The target was a UspA domain-containing protein from unclassified Nitrospirota.

Target sequence: MFRTILVPTDFSSCSRKAYDKAAELAVRFDGKIILMTVVDQRILDSAGRLGLGTKRTVEAAALKETKRLFTRFVKALRDRGRIREEAIVFGAPDAEIAKKAREIRADLIVMGSHGKTGPIDYVLFGSTAEKIVRMTPCPVLTVPL

Starting minibinder sequence: FKLKLKRGSPGLEEVLEEISSKIDKVKSLTIEKFDDYLTVKVIMKDGDSFRLYFPDEKSLKEFLKKTKIVVEV

Predicted complex (target, then binder):
């Protein structure tokens, strides 16, 4: 029985389709959705090396923009009453998703098979399912475009 | 319904046949076994599709006992 579904998102159309599948499952099985995004720490480290600000100011700007994108993304979602938590975490996407799944005892992870820029960029997000399933006993469901 | 096994297990085939006989909305299931994980690609009769990843055969078997629930979506 799928009571707790973790849905990582990068706010792409592919991750929106993944959310829609998770919402169908949550409605059917009276489950809850944990929606999360990971701010990739490598991006923050790169911005600091380029002199785009202090570590504190770069992180604050990333958090502010991520909150804005998250709010806009959620506003367009169906069955929002099923969302129990909306989480923003900093780190490596595969590691943070696996960690969150263990913490919430997720029954299923539902995610897109492609990232923001489509099939070429799927190595950063789409191959994440292989890495996650090696780190946790939680099954992963991927949804294509 | 069509069952495809690329690197399947005989025990998995038996479980999948039982599940697939009860799930009339599924067009095909394709299992791929890798060194340290497995996948199941599901194609629905309405053209929808998705892929499941499992760390081992035990977790796949447990999930498939509930699979009528996932594939009925």
């Amino acid at each position: 029985m799928f009571r707790t579904i973790l849905v990582p998102t990068d706010f792409s159309s592919c991750s929106r389709k993944a959310y829609d599948k998770a919402a169908e499952l949550a409605v059917r099985f009276d489950g809850k959705i944990i929606l999360m995004t990971v701010v990739d720490q490598r991006i923050l480290d790169s911005a600091g090396r380029l002199g785009l600000g202090t570590k504190r100011t770069v992180e604050a700007a990333a958090l502010k923009e991520t909150k804005r994108l998250f709010t806009r993304f959620v506003k367009a979602l169906r069955d929002r009453g099923r969302i129990r938590e909306e989480a923003i975490v900093f780190g490596a996407p595969d590691a943070e998703i696996a960690k969150k799944a263990r913490e919430i005892r997720a029954d299923l992870i539902v995610m897109g098979s492609h990232g923001k820029t489509g099939p070429i960029d799927y190595v950063l997000f789409g191959s994440t399912a292989e890495k996650i399933v090696r780190m946790t006993p939680c099954p992963v469901l991927t949804v294509p475009l | 319904f069509k069952l495809k096994l690329k690197r399947g297990s005989p025990g998995l085939e038996e479980v999948l046949e039982e599940i697939s006989s009860k799930i009339d909305k599924v067009k095909s299931l394709t299992i791929e076994k890798f060194d340290d994980y497995l996948t199941v690609k599901v194609i629905m009769k309405d053209g929808d599709s998705f892929r499941l990843y499992f760390p081992d055969e035990k977790s796949l078997k447990e999930f498939l006992k509930k699979t009528k629930i996932v594939v009925e979506v």

All structures and outcomes described here were computational predictions, not laboratory measurements.

Round 1 introduced Tyr37Leu + Asp48Gln into the starting binder, the initial template. Loop residue Tyr37 had rested against target Glu130, Val133 and Arg134, and Asp48 on strand 4 had formed a salt bridge with target Lys21. The pair was expected to hurt. The binder could no longer be placed reliably, possibly because it had lost the aromatic ring, the charge pair or both.

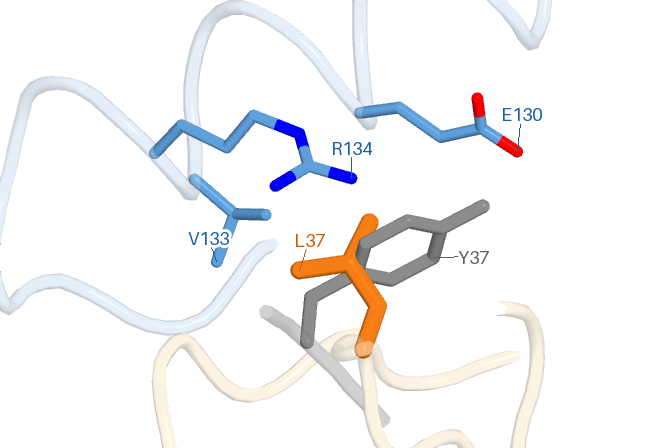
Tyr37Leu is shown near target Glu130, Val133 and Arg134, with the old side chain gray, the new one orange and target residues blue. Here and below, any dashes link polar atoms that lie close in one sampled model; the discussion ignores those that don't recur across predictions.

Round 2 tested Tyr37Leu + Phe50Arg, repeating the loop change and replacing a strand 4 ring that lay against target Leu141. This was expected to hurt severely, and the binder's position was uncertain. The steeper decline than in round 1 suggested that a charge suited the hydrophobic Leu141 surface poorly.

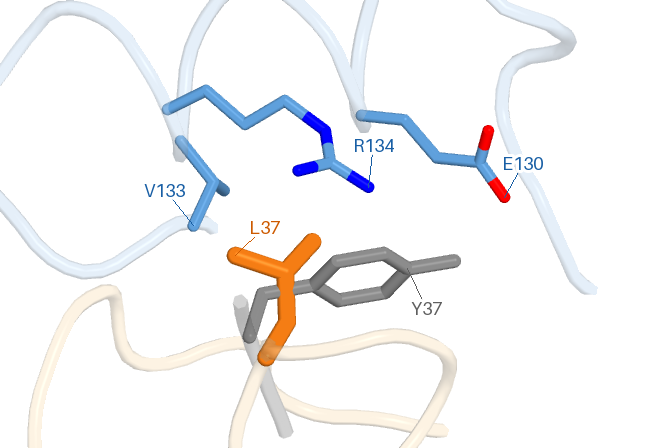
Tyr37Leu is shown beside target Glu130, Val133 and Arg134.

In round 3, Asp36Tyr + Arg51Thr replaced a loop residue salt-bridged to target Arg134 and a strand 4 residue whose backbone hydrogen-bonded to that of target Thr142. Little difference was expected, and the template was retained. Tyr36 still touched Arg134 and Thr51 kept the backbone bond, so neither original side chain appeared essential.

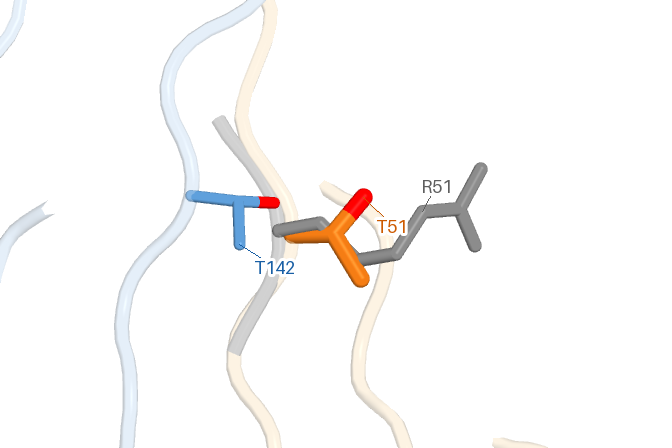
Arg51Thr is shown with target Thr142.

Round 4 combined Tyr37Ser + Glu72Asp. Tyr37 had covered target Glu130, Val133 and Arg134, whereas Glu72 in helix 3 had no consistent partner. The changes were expected to hurt, and no dependable complex emerged. Serine was probably too small to replace the ring.

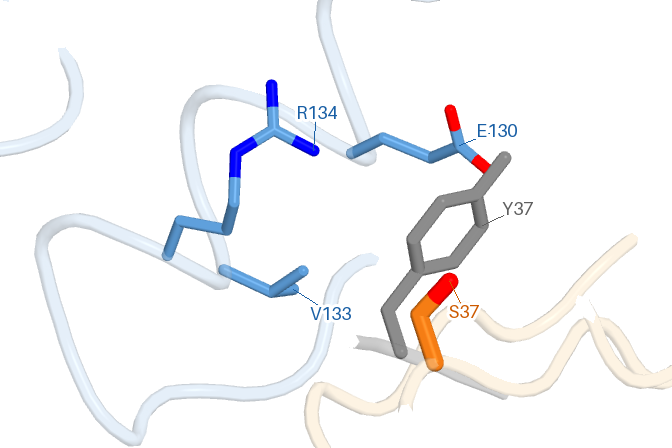
Tyr37Ser is shown against target Glu130, Val133 and Arg134.

Round 5, Asp36Leu + Tyr37Phe, altered both loop residues that met target Arg134. It was expected to hurt, and left the binder's placement unresolved. Because Asp36 had been replaceable in round 3, the missing tyrosine hydroxyl was a plausible cause, although Leu36 could not be excluded.

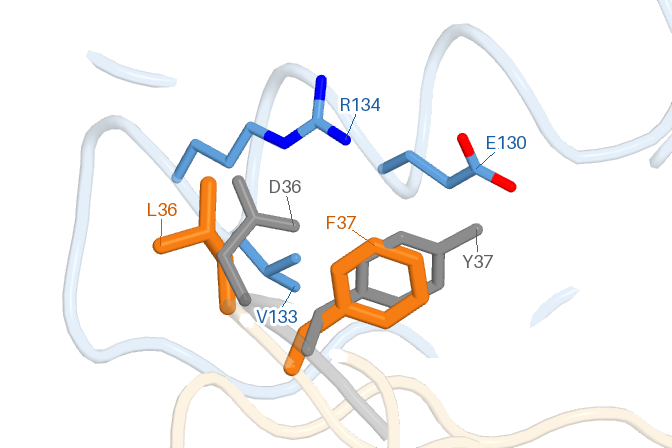
Asp36Leu + Tyr37Phe is shown with target Glu130, Val133 and Arg134.

Round 6 applied Asp36Tyr + Leu52Ser, changing the partner of target Arg134 and a strand 4 leucine that contacted target Leu141. The combination was expected to hurt badly, with no reliable binding arrangement. As Asp36Tyr had been tolerated earlier, the likelier cause was a small polar residue at a hydrophobic contact.

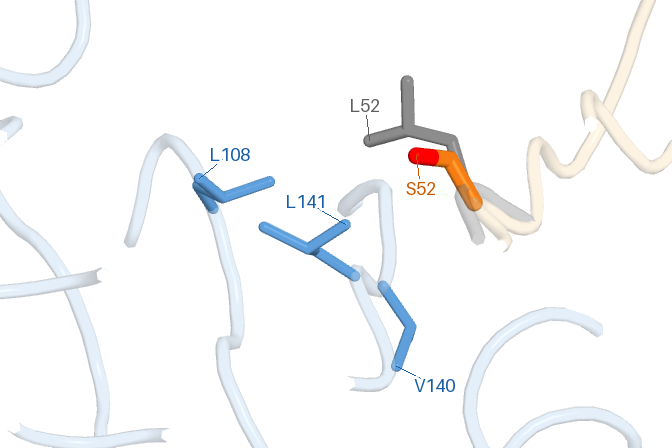
Leu52Ser is shown near target Leu108, Val140 and Leu141.

Round 7 made Met44Lys + Ser59Gln, in strand 3 and helix 2, where neither residue had consistently reached the target. The pair was expected to help and became the template. Gln59 hydrogen-bonded to the backbone of target Pro137, while binder Ile69 and Val70 gained contacts with target Arg28 and Leu25, respectively. Lys44 sat near the like-charged target Lys21, so glutamine's longer reach was the easier explanation, though neither change was tested alone.

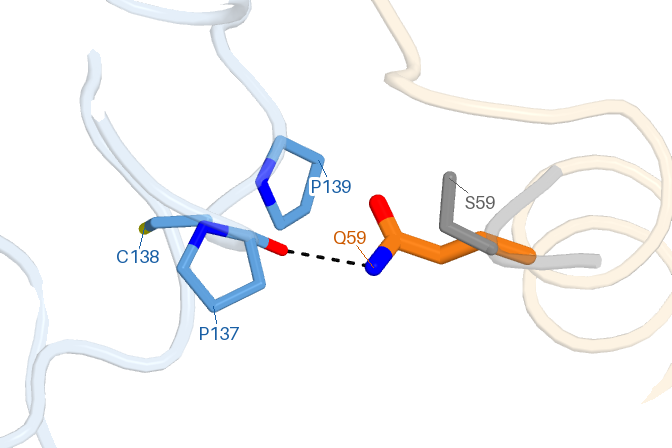
Ser59Gln is shown with target Pro137, Cys138 and Pro139.

Round 8 examined Asp36Arg + Val73Pro. Asp36 had paired with target Arg134, and the terminal Val73 had touched target Glu24 and Arg28 while its backbone hydrogen-bonded to target Lys21. These changes were expected to hurt. Arg36 put a positive charge against Arg134, and Pro73 kept only the Arg28 contact, so both repulsion and lost contacts may have contributed.

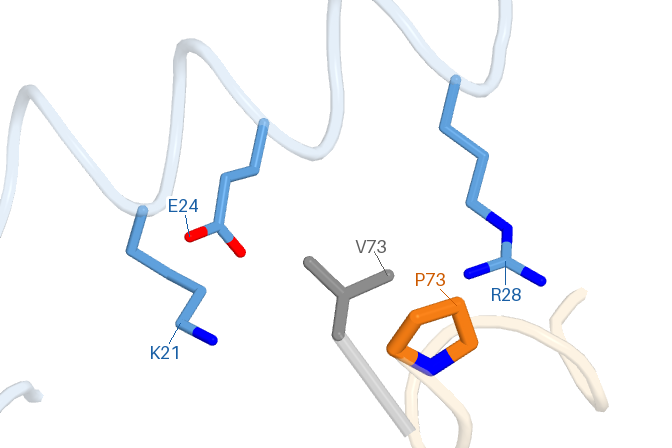
Val73Pro is shown beside target Lys21, Glu24 and Arg28.

In round 9, Pro55Met + Val73Gln replaced a loop proline lying against target Val133 and Pro137, along with the same terminal valine. The expected effect was neutral, and the template stayed. Met55 only grazed target Val133 and Thr136, and Gln73 brushed target Glu24. The helix 3 contacts gained in round 7 disappeared, but binder Lys44 no longer approached target Lys21, which perhaps compensated.

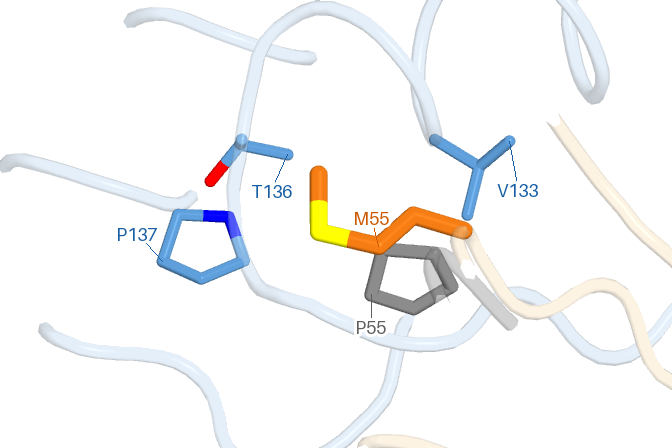
Pro55Met is shown with target Val133, Thr136 and Pro137.

Round 10 placed Gln59Arg + Phe63Val in helix 2, where Gln59 had bonded to target Pro137 and Phe63 had met target Phe2. The pair was expected to hurt. Arg59 preserved the hydrogen bond and added contact with target Pro139, but Val63 scarcely reached Phe2 or Pro139. Loss of the large ring was the more likely cause.

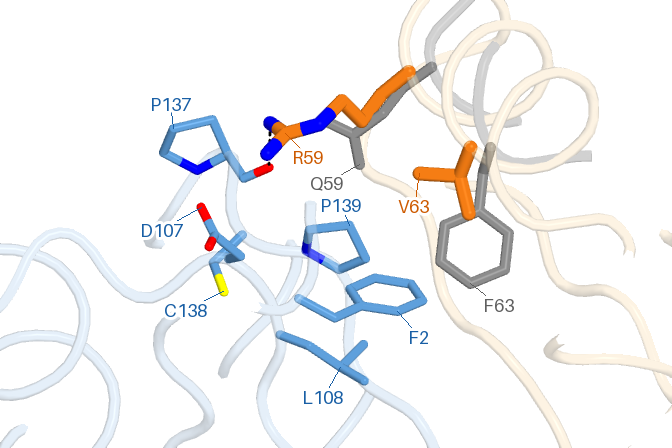
Gln59Arg + Phe63Val is shown near target Phe2, Leu108, Pro137 and Pro139.

Round 11 introduced Thr67Asn + Ile69Glu. Loop residue Thr67 had touched target Phe2, and Ile69 in helix 3 had leaned on target Arg28 and Phe29. This was expected to help greatly, and it became the template. Asn67 kept the Phe2 contact, and Glu69 formed a salt bridge with Arg28 while still touching Phe29. Binder Phe50 and Val73 gained contacts with target Lys21 and Leu25, respectively, although binder Pro55 lost target Pro137. Glutamate plausibly suited this site by offering both a complementary charge and a short nonpolar stem, but its effect was not separated from that of Asn67.

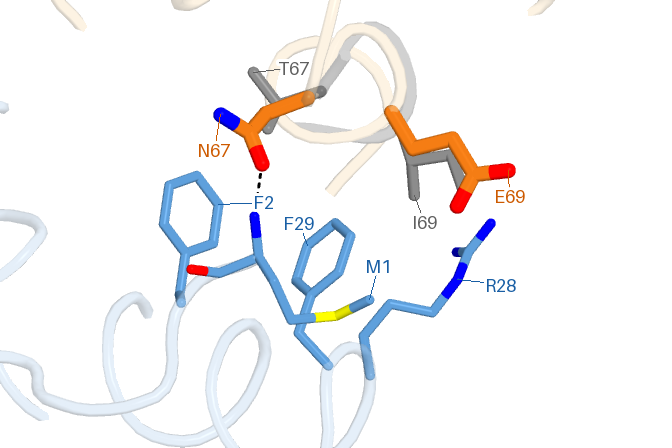
Thr67Asn + Ile69Glu is shown with target Met1, Phe2, Arg28 and Phe29.

Round 12, Asp35Glu + Val40Leu, changed a loop residue and a strand 3 residue with no lasting target contacts. It was expected neither to help nor to hurt, and was not kept. Both new residues stayed off the interface. Several contacts elsewhere were lost, including the salt bridge from binder Asp36 to target Arg134, which again seemed dispensable.

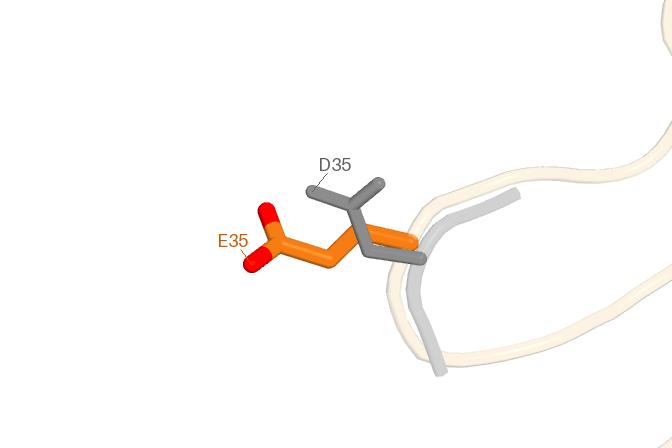
Asp35Glu is shown with no target residue close enough to draw.

Round 13 tested Gly8Pro + Asp48Glu. Gly8 lay in a loop without a stable target contact, and Asp48 had paired with target Lys21. Essentially no effect was expected, so the template stood. Glu48 lost the salt bridge and approached the like-charged target Glu24, while binder Gln59 gained packing with target Pro137 and binder Val70 lost target Phe29. These contacts did not readily explain the tolerance.

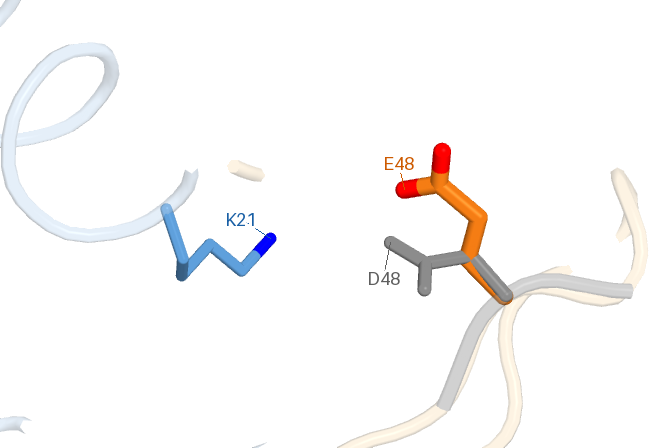
Asp48Glu is shown beside target Lys21.

In round 14, Phe63Tyr + Asn67Tyr altered two neighbors of target Phe2, of which Phe63 also reached target Leu108 and Pro139. The changes were expected to hurt. Tyr63 lost Leu108, and Tyr67 shifted from Phe2 to target Met1, hydrogen-bonding to its backbone. Added bulk or polarity may have disturbed the fit on this hydrophobic patch.

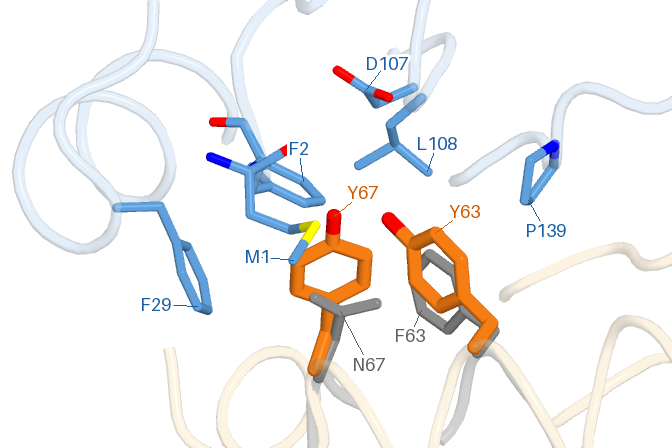
Phe63Tyr + Asn67Tyr is shown with target Met1, Phe2, Leu108 and Pro139.

Round 15 combined Asn67His + Val70Leu. Both original residues had touched target Phe2, and Val70 in helix 3 had also met target Phe29. This pair was expected to hurt. His67 added packing and a hydrogen bond to the backbone of target Met1, Leu70 exchanged Phe29 for target Leu25, and binder Phe63 lost target Leu108. As in round 14, larger residues seemed to disturb packing that a bond to Met1 could not replace.

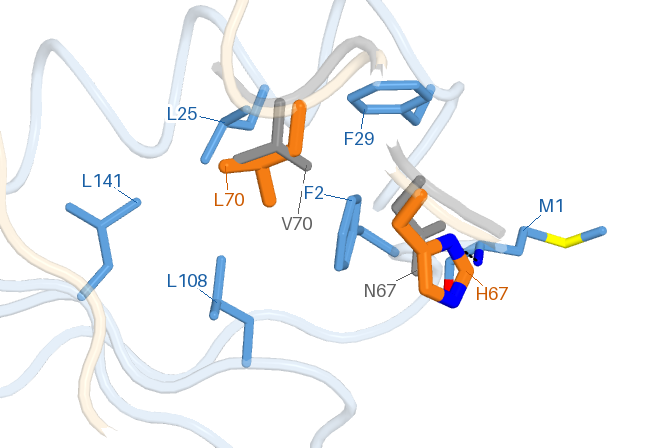
Asn67His + Val70Leu is shown near target Met1, Phe2, Leu25, Phe29 and Leu108.

Round 16 applied Phe50Asn + Val70Thr. Phe50 had lain against target Lys21 and Leu141, and Val70 against target Phe2 and Phe29. The substitutions were expected to hurt. Thr70 kept both partners, but Asn50 made only glancing contacts, and binder Tyr53 and Phe63 lost packing with target Val140 and Leu108, respectively. Loss of hydrophobic surface probably outweighed new contacts at the binder's C-terminus.

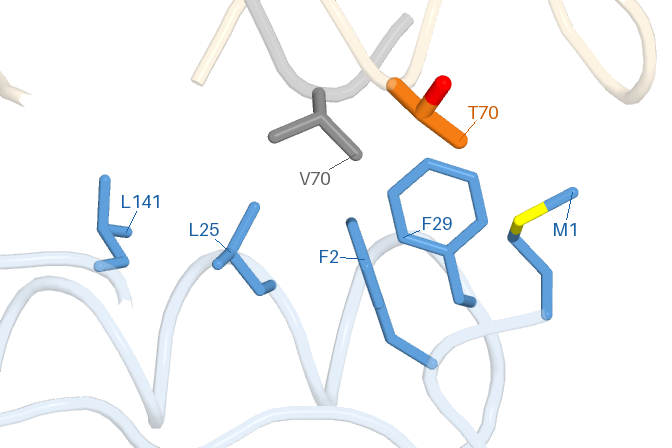
Val70Thr is shown with target Phe2, Leu25, Phe29 and Leu141.

Round 17, Phe50Ile + Leu52Pro, replaced both strand 4 residues that contacted target Leu141. It was expected to hurt severely, and the binder could not be positioned with confidence. Proline lacks a backbone amide hydrogen and fits strands poorly, so it may have distorted the pairing with the target, compounding the loss of the ring.

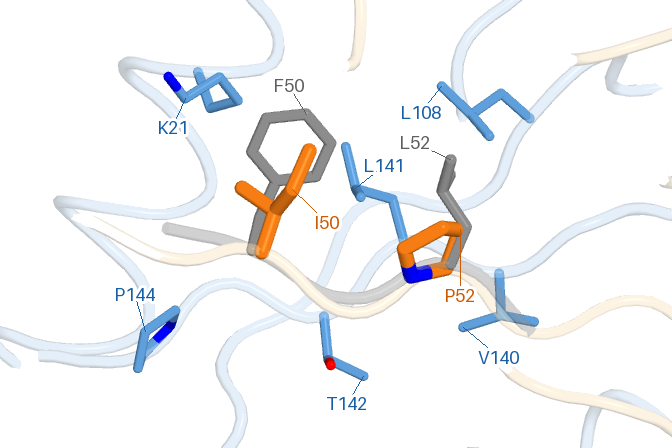
Phe50Ile + Leu52Pro is shown near target Lys21, Val140, Leu141 and Thr142.

The best design was the round 11 template, carrying Met44Lys + Ser59Gln + Thr67Asn + Ile69Glu. Together these changes were expected to help greatly relative to the start, and the interface was predicted with confidence.

Final sequence: FKLKLKRGSPGLEEVLEEISSKIDKVKSLTIEKFDDYLTVKVIKKDGDSFRLYFPDEKQLKEFLKKNKEVVEV

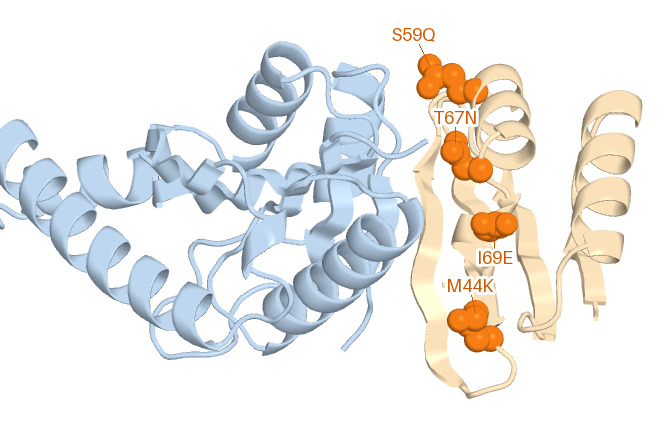
The whole final complex is shown with the target pale blue, the binder pale orange and side chains that differ from the start as orange spheres.

Overall, the predictions favored a binder strand paired through the backbones of residues 51 and 53 with target Thr142 and Val140, supported by hydrophobic Phe50 and Leu52 against target Leu141. Binder Tyr37 and Tyr53 covered the target helix around Glu130 and Val133. Tyr37 hydrogen-bonded to Glu130 in the final design, and every variant lacking it fared worse. Around target Phe2, the preferred binder residues were aromatic Phe63 and compact Asn67 and Val70. The favorable pairs of changes included glutamine at 59, near target Pro137, and glutamate at 69, opposite target Arg28.

The predictions tolerated some replacements at binder positions 36, 48, 51, 55 and 73. With the caveat that changes always came in pairs, they disfavored polar residues at 50 or 52, proline at 52 or 73, a smaller or more polar residue at 63, extra bulk at 67 and 70, and a positive charge facing target Arg134.